An exposed β-strand edge poses two chemical problems at once. Its backbone amides and carbonyls need hydrogen-bond partners to replace water, and the nonpolar side chains beside it need a cover of matching shape. The site on this Tir chaperone family protein from Janthinobacterium agaricidamnosum is such an edge, flanked by a long loop and the end of a helix. The binder is an 88-residue minibinder. Every structure and outcome here is a computed prediction, and none comes from an experiment.

Target sequence: MNNTQFAYLMNALLQNLKIAAPGNLNQKVCTVNFNQQLSIHFVHHSPGFVDVICEAGILSAPNSAIVLRELLALNSLDGDAWPISVTLHNASNNLVVWSRQELAKLDVSTLLEVVRYIHAKAAMVRLHVEKTLALGEARKSSTMFRMAQLNRNVNK

Starting binder: MEELLKQLREALKSLFDSFMELDFSEEEKEEIREKYKEAIEKVEKGDKSYILSFPRGKKGIVIIKISLYEDDDGEKYFHITVDVILNN

A model of the two together, with the target as the first chain:
């Protein structure tokens, strides 16, 4: 029953995107990739729910304390229209932004709104993390230059 | 297993019919027919992954992959992956 609603929503979504529809299929995952740069996953592993997941890119410095702190801060409650989580997929270091939605409350129009919102949030998360990394690298480079100058002066 | 194969055949036919309704050239439609034929042959051989791809110069490429998975409880289900590569 929930599989039927999930399959219906995926077909309607793909038709709305003017992509061919696979019909009724016992599916639990549908992934849509755009230009090999944007991946959106629809995962129906929990009864009655679908997880709408957007990839925000592979994190180049996953062990940076500054980056990890910023990722935690991005999960603060700030009045998003839907529950939103920003997480790191541990095995791949891929940043993901996702929301769990109740199948019984979804139609195609609402699902498309969720997709747009999640995609925009993922883009903003990626930019924020990239800025944080750039600022960290700039400070680190400046510190290393000063230390190199000090070492030269001491060894005279 | 036969119920899953029936669903898969019906899905492949639905995809084929949907693609044939799109604005493709006759040359591209023939390519789609060959891909559909290949996918059906793979279903009859019991393959677990089936790919339909439609190279499209002006409008881009749509690649649809249907893969059969089995969870830890032995339940079998499908993953659908759609790659949309659009030209400007």

In the starting model, binder strand 3 pairs with the target backbone from N26 to N35, while binder helix 1 lies against the target loop from A20 to N26. Each variant is made from the baseline, meaning the best design so far, and is compared with it.

## Variant 1: L15M

L15M, in binder helix 1, ranks higher than the start and becomes the baseline. Methionine touches the same target residues as leucine: A20, A21 and P22. Elsewhere, binder R56 gains a hydrogen bond to the target L17 backbone, binder I64 and I80 pick up target I19 and C30 respectively, and binder S14 loses its bond to target A21. The flexible, unbranched side chain may let the helix settle differently against the loop.

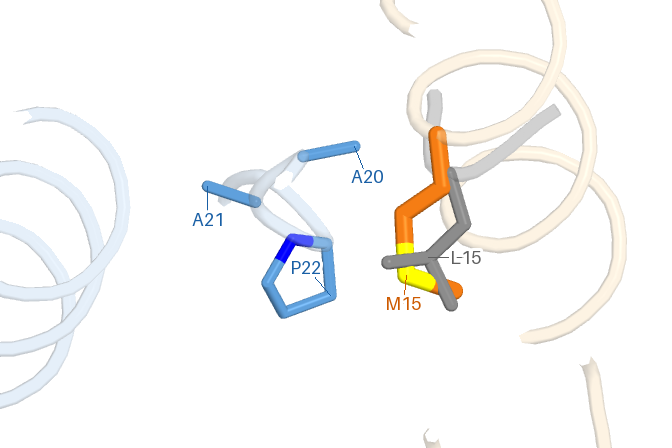
L15M beside target A20, A21 and P22, with the old side chain gray, the new one orange and target residues blue. Each close-up shows one of several predicted models, with close polar atoms joined by dashes; the discussion ignores those that don't recur across predictions.

## Variant 2: R56Y and V84I

With R56Y in strand 1 and V84I in strand 3, the modelled interaction gets stronger, and both edits are kept. Y56 preserves the hydrogen bond to the target L17 backbone. I84 preserves the pairing with target N33 and N35 and the contact with F34. Each also gains contact with target I19, so better burial of that nonpolar side chain is a plausible cause, though the edits cannot be credited separately.

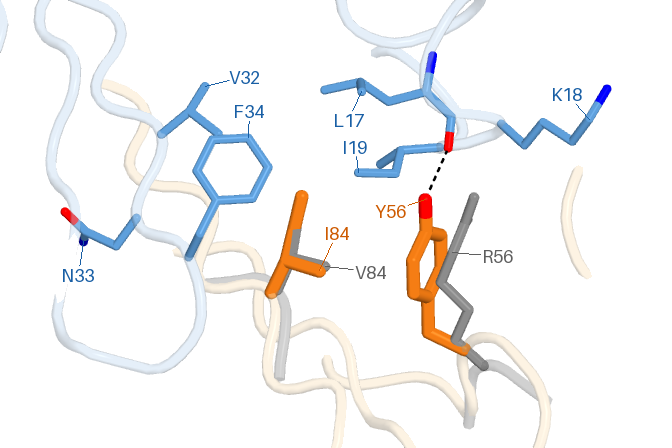
R56Y and V84I with target L17, I19, N33 and F34.

## Variant 3: F78H

F78H, in strand 3, is expected to reduce affinity and is dropped. Histidine keeps the backbone bonds to target N26 and K28 and still touches L25, but no longer rests against N26. A smaller, more polar ring is probably a poorer cover for this part of the loop.

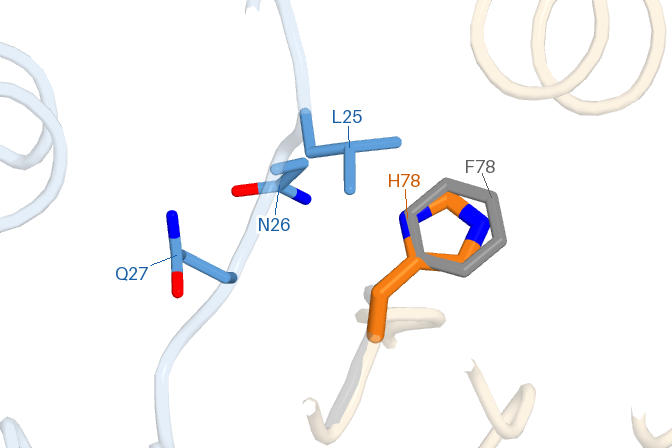
F78H with target L25, N26 and Q27.

## Variant 4: K76I and I80F

The strand 3 pair K76I and I80F ranks lower, so the baseline stands. Binder position 76 loses its backbone bond to target N26. F80 retains strand pairing and target P22, but trades L25, Q27 and C30 for L14. Binder I64, I66 and V82 also lose nonpolar contacts, and gains such as a salt bridge from binder D71 to target K28 do not compensate. The ring may displace its neighbours, but either edit could be responsible.

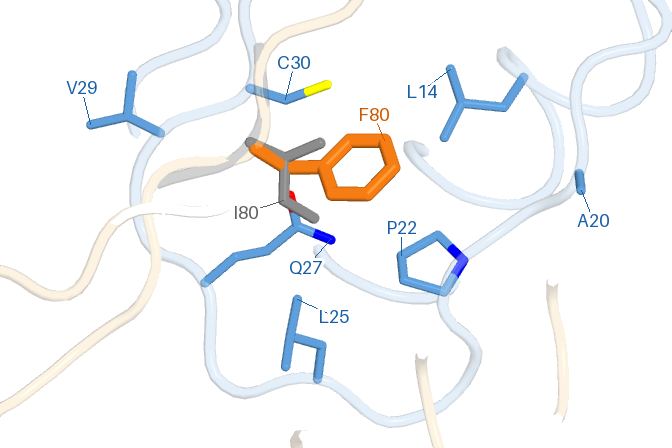
I80F among target L14, P22, L25, Q27 and C30.

## Variant 5: E75D and V82P

E75D and V82P, both in strand 3, rank far lower and are discarded. In the baseline, binder E75 forms a salt bridge with target K28, and V82 pairs with target T31 and N33 while touching L14. The variant cannot be placed reliably on the target, so its contacts are unknown. Proline is the likelier cause, because it lacks the amide hydrogen used in pairing and tends to distort a strand.

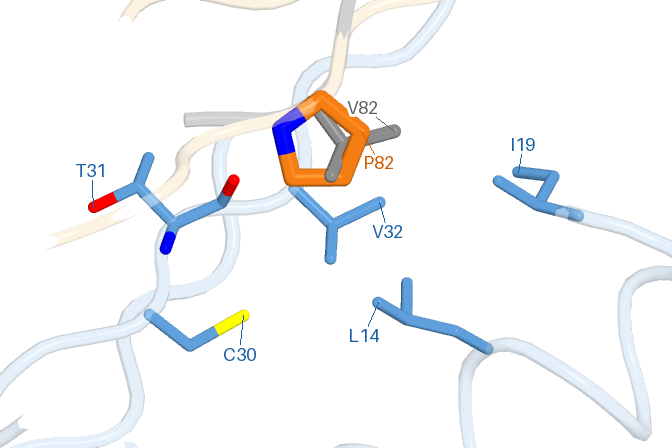
V82P laid onto the earlier design's pose, with target L14, I19, T31 and V32.

## Variant 6: H79Y and V82H

The modelled interaction gets weaker with H79Y and V82H in strand 3, and neither is kept. Y79 stays against target V29 and adds a hydrogen bond to T31. H82 keeps its pairing and extends beyond target L14 to I19 and V32, while binder Y56, V62 and I64 all lose contact with target I19. A polar imidazole may be intruding on a nonpolar cluster, although its effect is not isolated.

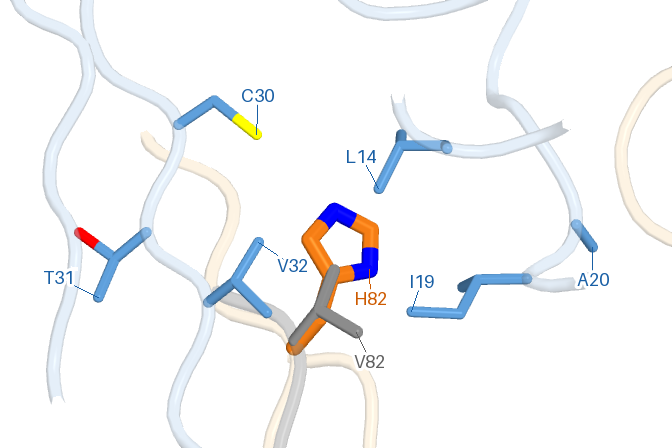
V82H with target L14, I19, T31 and V32.

## Variant 7: S18G and D83S

S18G in helix 1 and D83S in strand 3 are together expected to enhance affinity, and both join the baseline. Binder position 18 only grazes target A20, before and after. S83 keeps the hydrogen bond to target N33 without aspartate's packing there. Binder S14 regains its bond to the target A21 backbone, while I64 slips away from target I19. These small shifts do not clearly explain the gain.

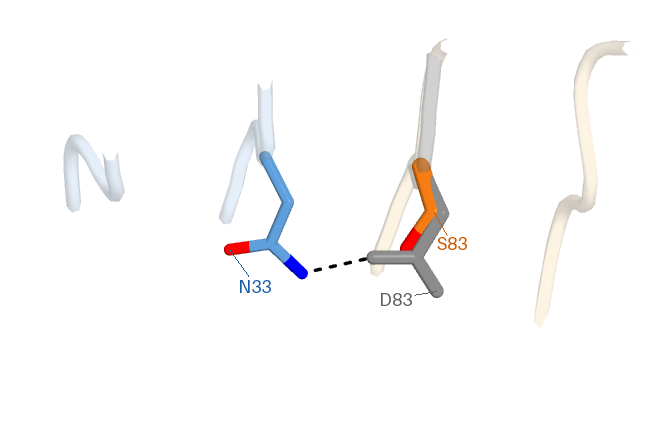
D83S beside target N33.

## Variant 8: I80M and S83N

I80M with S83N, both in strand 3, leaves the ranking about the same, and the baseline is retained. M80 keeps its pairing and target P22 but exchanges L25 and Q27 for L14, as binder V82 shifts from target L14 to V32. N83 bonds to target N33 just as serine does. A flexible nonpolar chain appears acceptable at position 80, unless the two edits offset each other.

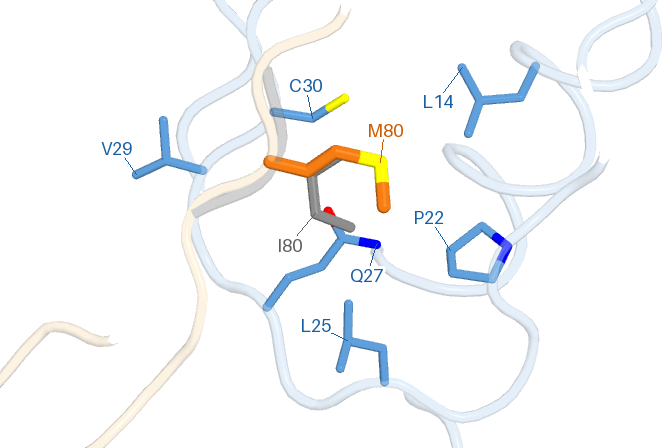
I80M among target L14, P22, L25 and Q27.

## Variant 9: I64L and E75Q

Combining I64L in strand 2 with E75Q in strand 3 ranks lower, and the pair is set aside. L64 packs against target I19, which isoleucine only brushes. E75 has no lasting target contact in this baseline, and neither does Q75. The contacts do not account for the loss, but they show that an added contact with target I19 is no guarantee of a gain.

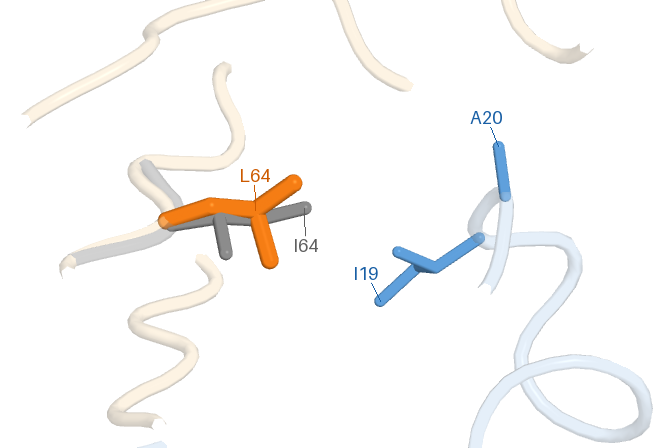
I64L with target I19 and A20.

## Variant 10: A11V and T81A

With A11V in helix 1 and T81A in strand 3, the modelled interaction gets much weaker, and both are rejected. V11 still meets target P22 and L25, but binder S14 and M15 lose their hold on target A21. A81 gives up most of threonine's contact with target T31. Valine may wedge the helix off the loop, and alanine favors a strand less than threonine does, so either or both could matter.

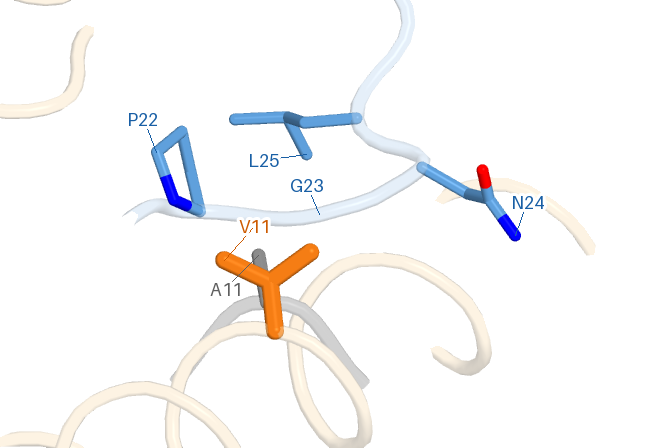
A11V with target P22, G23, N24 and L25.

## Variant 11: E75D and K76S

E75D and K76S, early in strand 3, leave predicted affinity essentially unchanged and are not adopted. Neither acid at position 75 engages the target steadily, and S76 keeps the backbone bond to target N26. Since E75D is tolerated here, proline looks still more likely to be behind the large loss in variant 5.

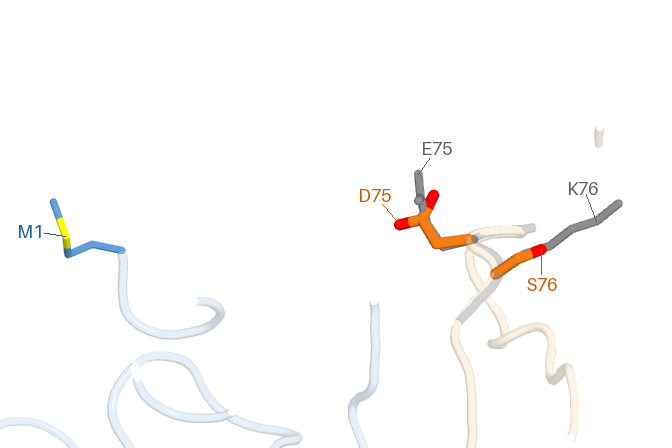
E75D and K76S with target M1.

## Variant 12: I80Y

On its own, I80Y in strand 3 ranks lower, and isoleucine stays. Tyrosine keeps the pairing and target P22, reaches L14 and hydrogen-bonds to the A20 backbone. It leaves target L25 and Q27, and binder M15 loses target A21. Methionine also leaves L25 and Q27 without a net penalty, so the rigid bulk of the ring is the better explanation, and one that fits the I80F variant too.

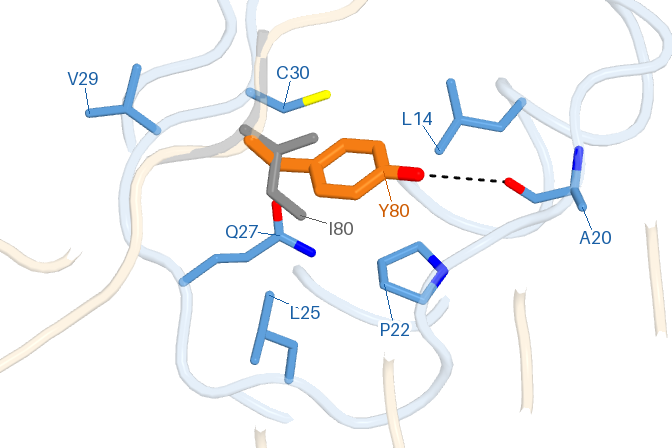
I80Y among target L14, A20, P22, L25 and Q27.

## Variant 13: Y77F and L86I

Y77F in strand 3 and L86I in the following loop rank about level with the baseline, which stays. F77 lies against target K28 as tyrosine does, suggesting that the hydroxyl is dispensable. I86 keeps the bond to target N35, which is made through the backbone.

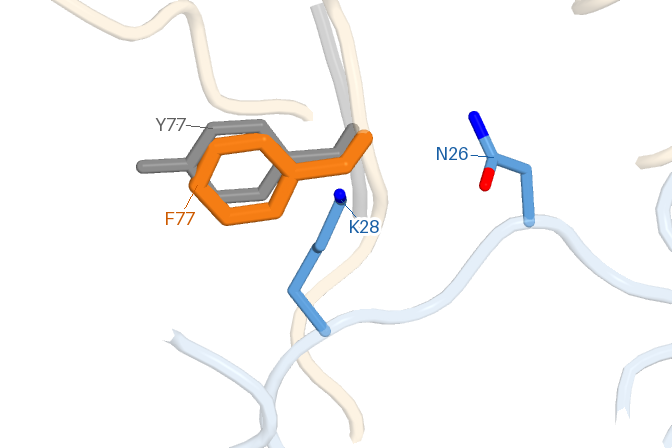
Y77F with target N26 and K28.

## Variant 14: V62I and I64N

V62I and I64N, in strand 2, are expected to reduce affinity sharply and are not carried forward. Position 62 still touches target I19, and position 64 stays at the margin of the interface, but binder Y56 loses its bond to target L17. Asparagine in a nonpolar neighbourhood may unsettle the binder's sheet, though the paired edits leave this uncertain.

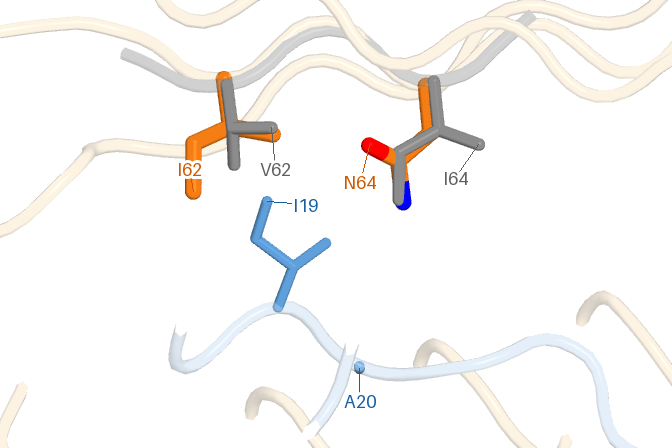
V62I and I64N with target I19 and A20.

## Variant 15: K42A

K42A, in helix 2, ranks higher and enters the baseline. Neither residue makes a persistent target contact, and the only interface change is that binder V62 loses target I19. The contacts do not explain the gain. Alanine's preference for helices could help the binder's own fold.

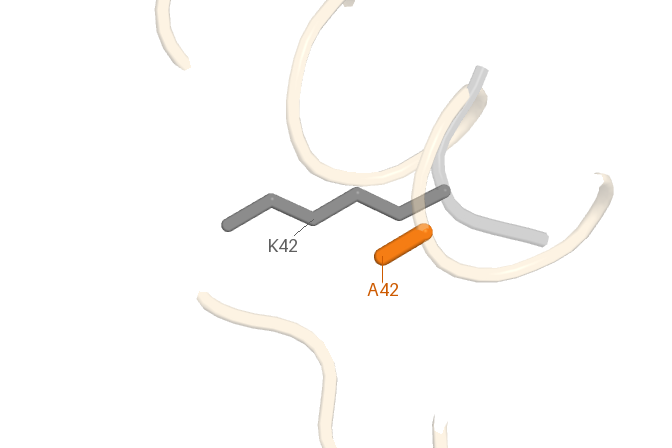
K42A, with no target residue close enough to be drawn.

## Variant 16: M15W and F19I

The modelled interaction holds about steady with M15W and F19I in helix 1, so the baseline is unchanged. W15 keeps target A21 and P22 and adds a hydrogen bond to the A20 backbone, while binder position 19 loses target I19 and A20. Binder Q7 and L52 gain contacts along the target loop as A11, S14 and I80 lose some. The gains and losses may roughly cancel.

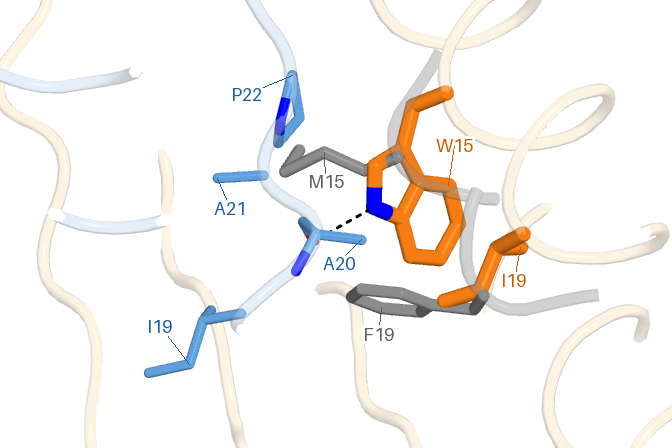
M15W and F19I with target I19, A20, A21 and P22.

## Variant 17: L4K

L4K, near the start of helix 1, ranks lower and is dropped. Leucine rests on target N26, whereas lysine hardly reaches it. Binder V62 regains target I19, but this apparently does not make up for the lost nonpolar cover at the rim.

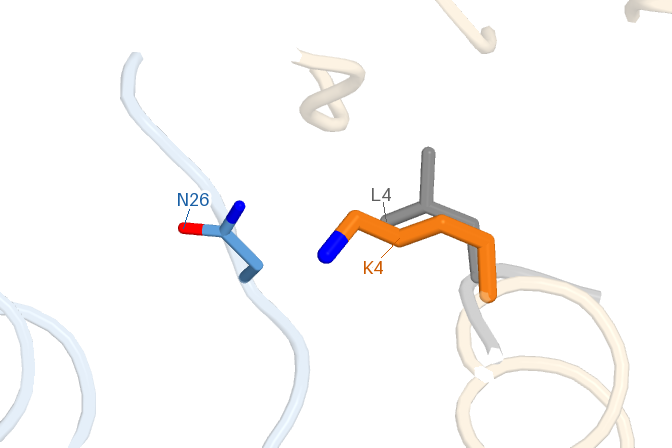
L4K beside target N26.

## The resulting design

The best design is variant 15, which carries L15M, S18G, K42A, R56Y, D83S and V84I. It ranks far higher than the start, and its interface is predicted with confidence.

Final binder: MEELLKQLREALKSMFDGFMELDFSEEEKEEIREKYKEAIEAVEKGDKSYILSFPYGKKGIVIIKISLYEDDDGEKYFHITVSIILNN

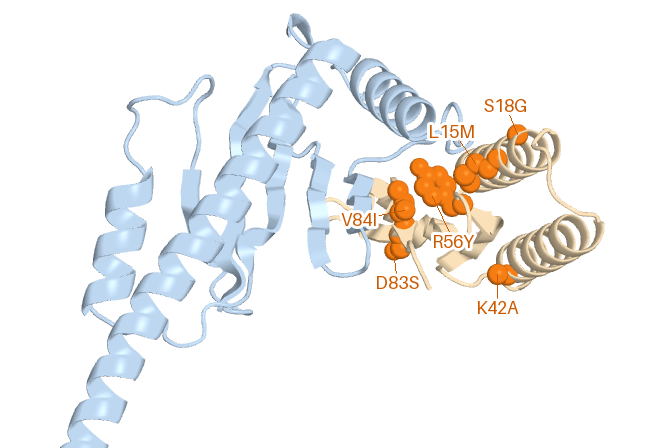
The whole final complex, with the target pale blue, the binder pale orange and side chains that differ from the start as orange spheres.

## What this target wants

The predictions favor an unbroken binder strand along the target's edge, with binder positions 78, 80, 82 and 84 pairing through their backbones from target N26 to N35. The same positions do best with nonpolar side chains: phenylalanine at 78, isoleucine or perhaps methionine at 80, valine at 82 and isoleucine at 84. On the strand's other face, the favored designs keep T81 against target T31 and a small, neutral hydrogen-bonding residue at 83 for target N33.

Along the target loop, the models favor leucine at binder position 4, a small alanine at 11 and methionine over leucine at 15. Binder F19, Y56 and I84 surround target I19, with Y56 also bonding to the target L17 backbone, and isoleucine remains the best-supported choice at nearby binder position 64. Conservative edits at binder 77 and 86 appear neutral, while alanine at 42 helps from outside the interface.

The predictions argue against tyrosine at 80, histidine at 78 and lysine at 4, each tested alone. On the less certain evidence of paired edits, they also disfavor phenylalanine at 80, proline or histidine at 82, asparagine at 64, and valine at 11 combined with alanine at 81.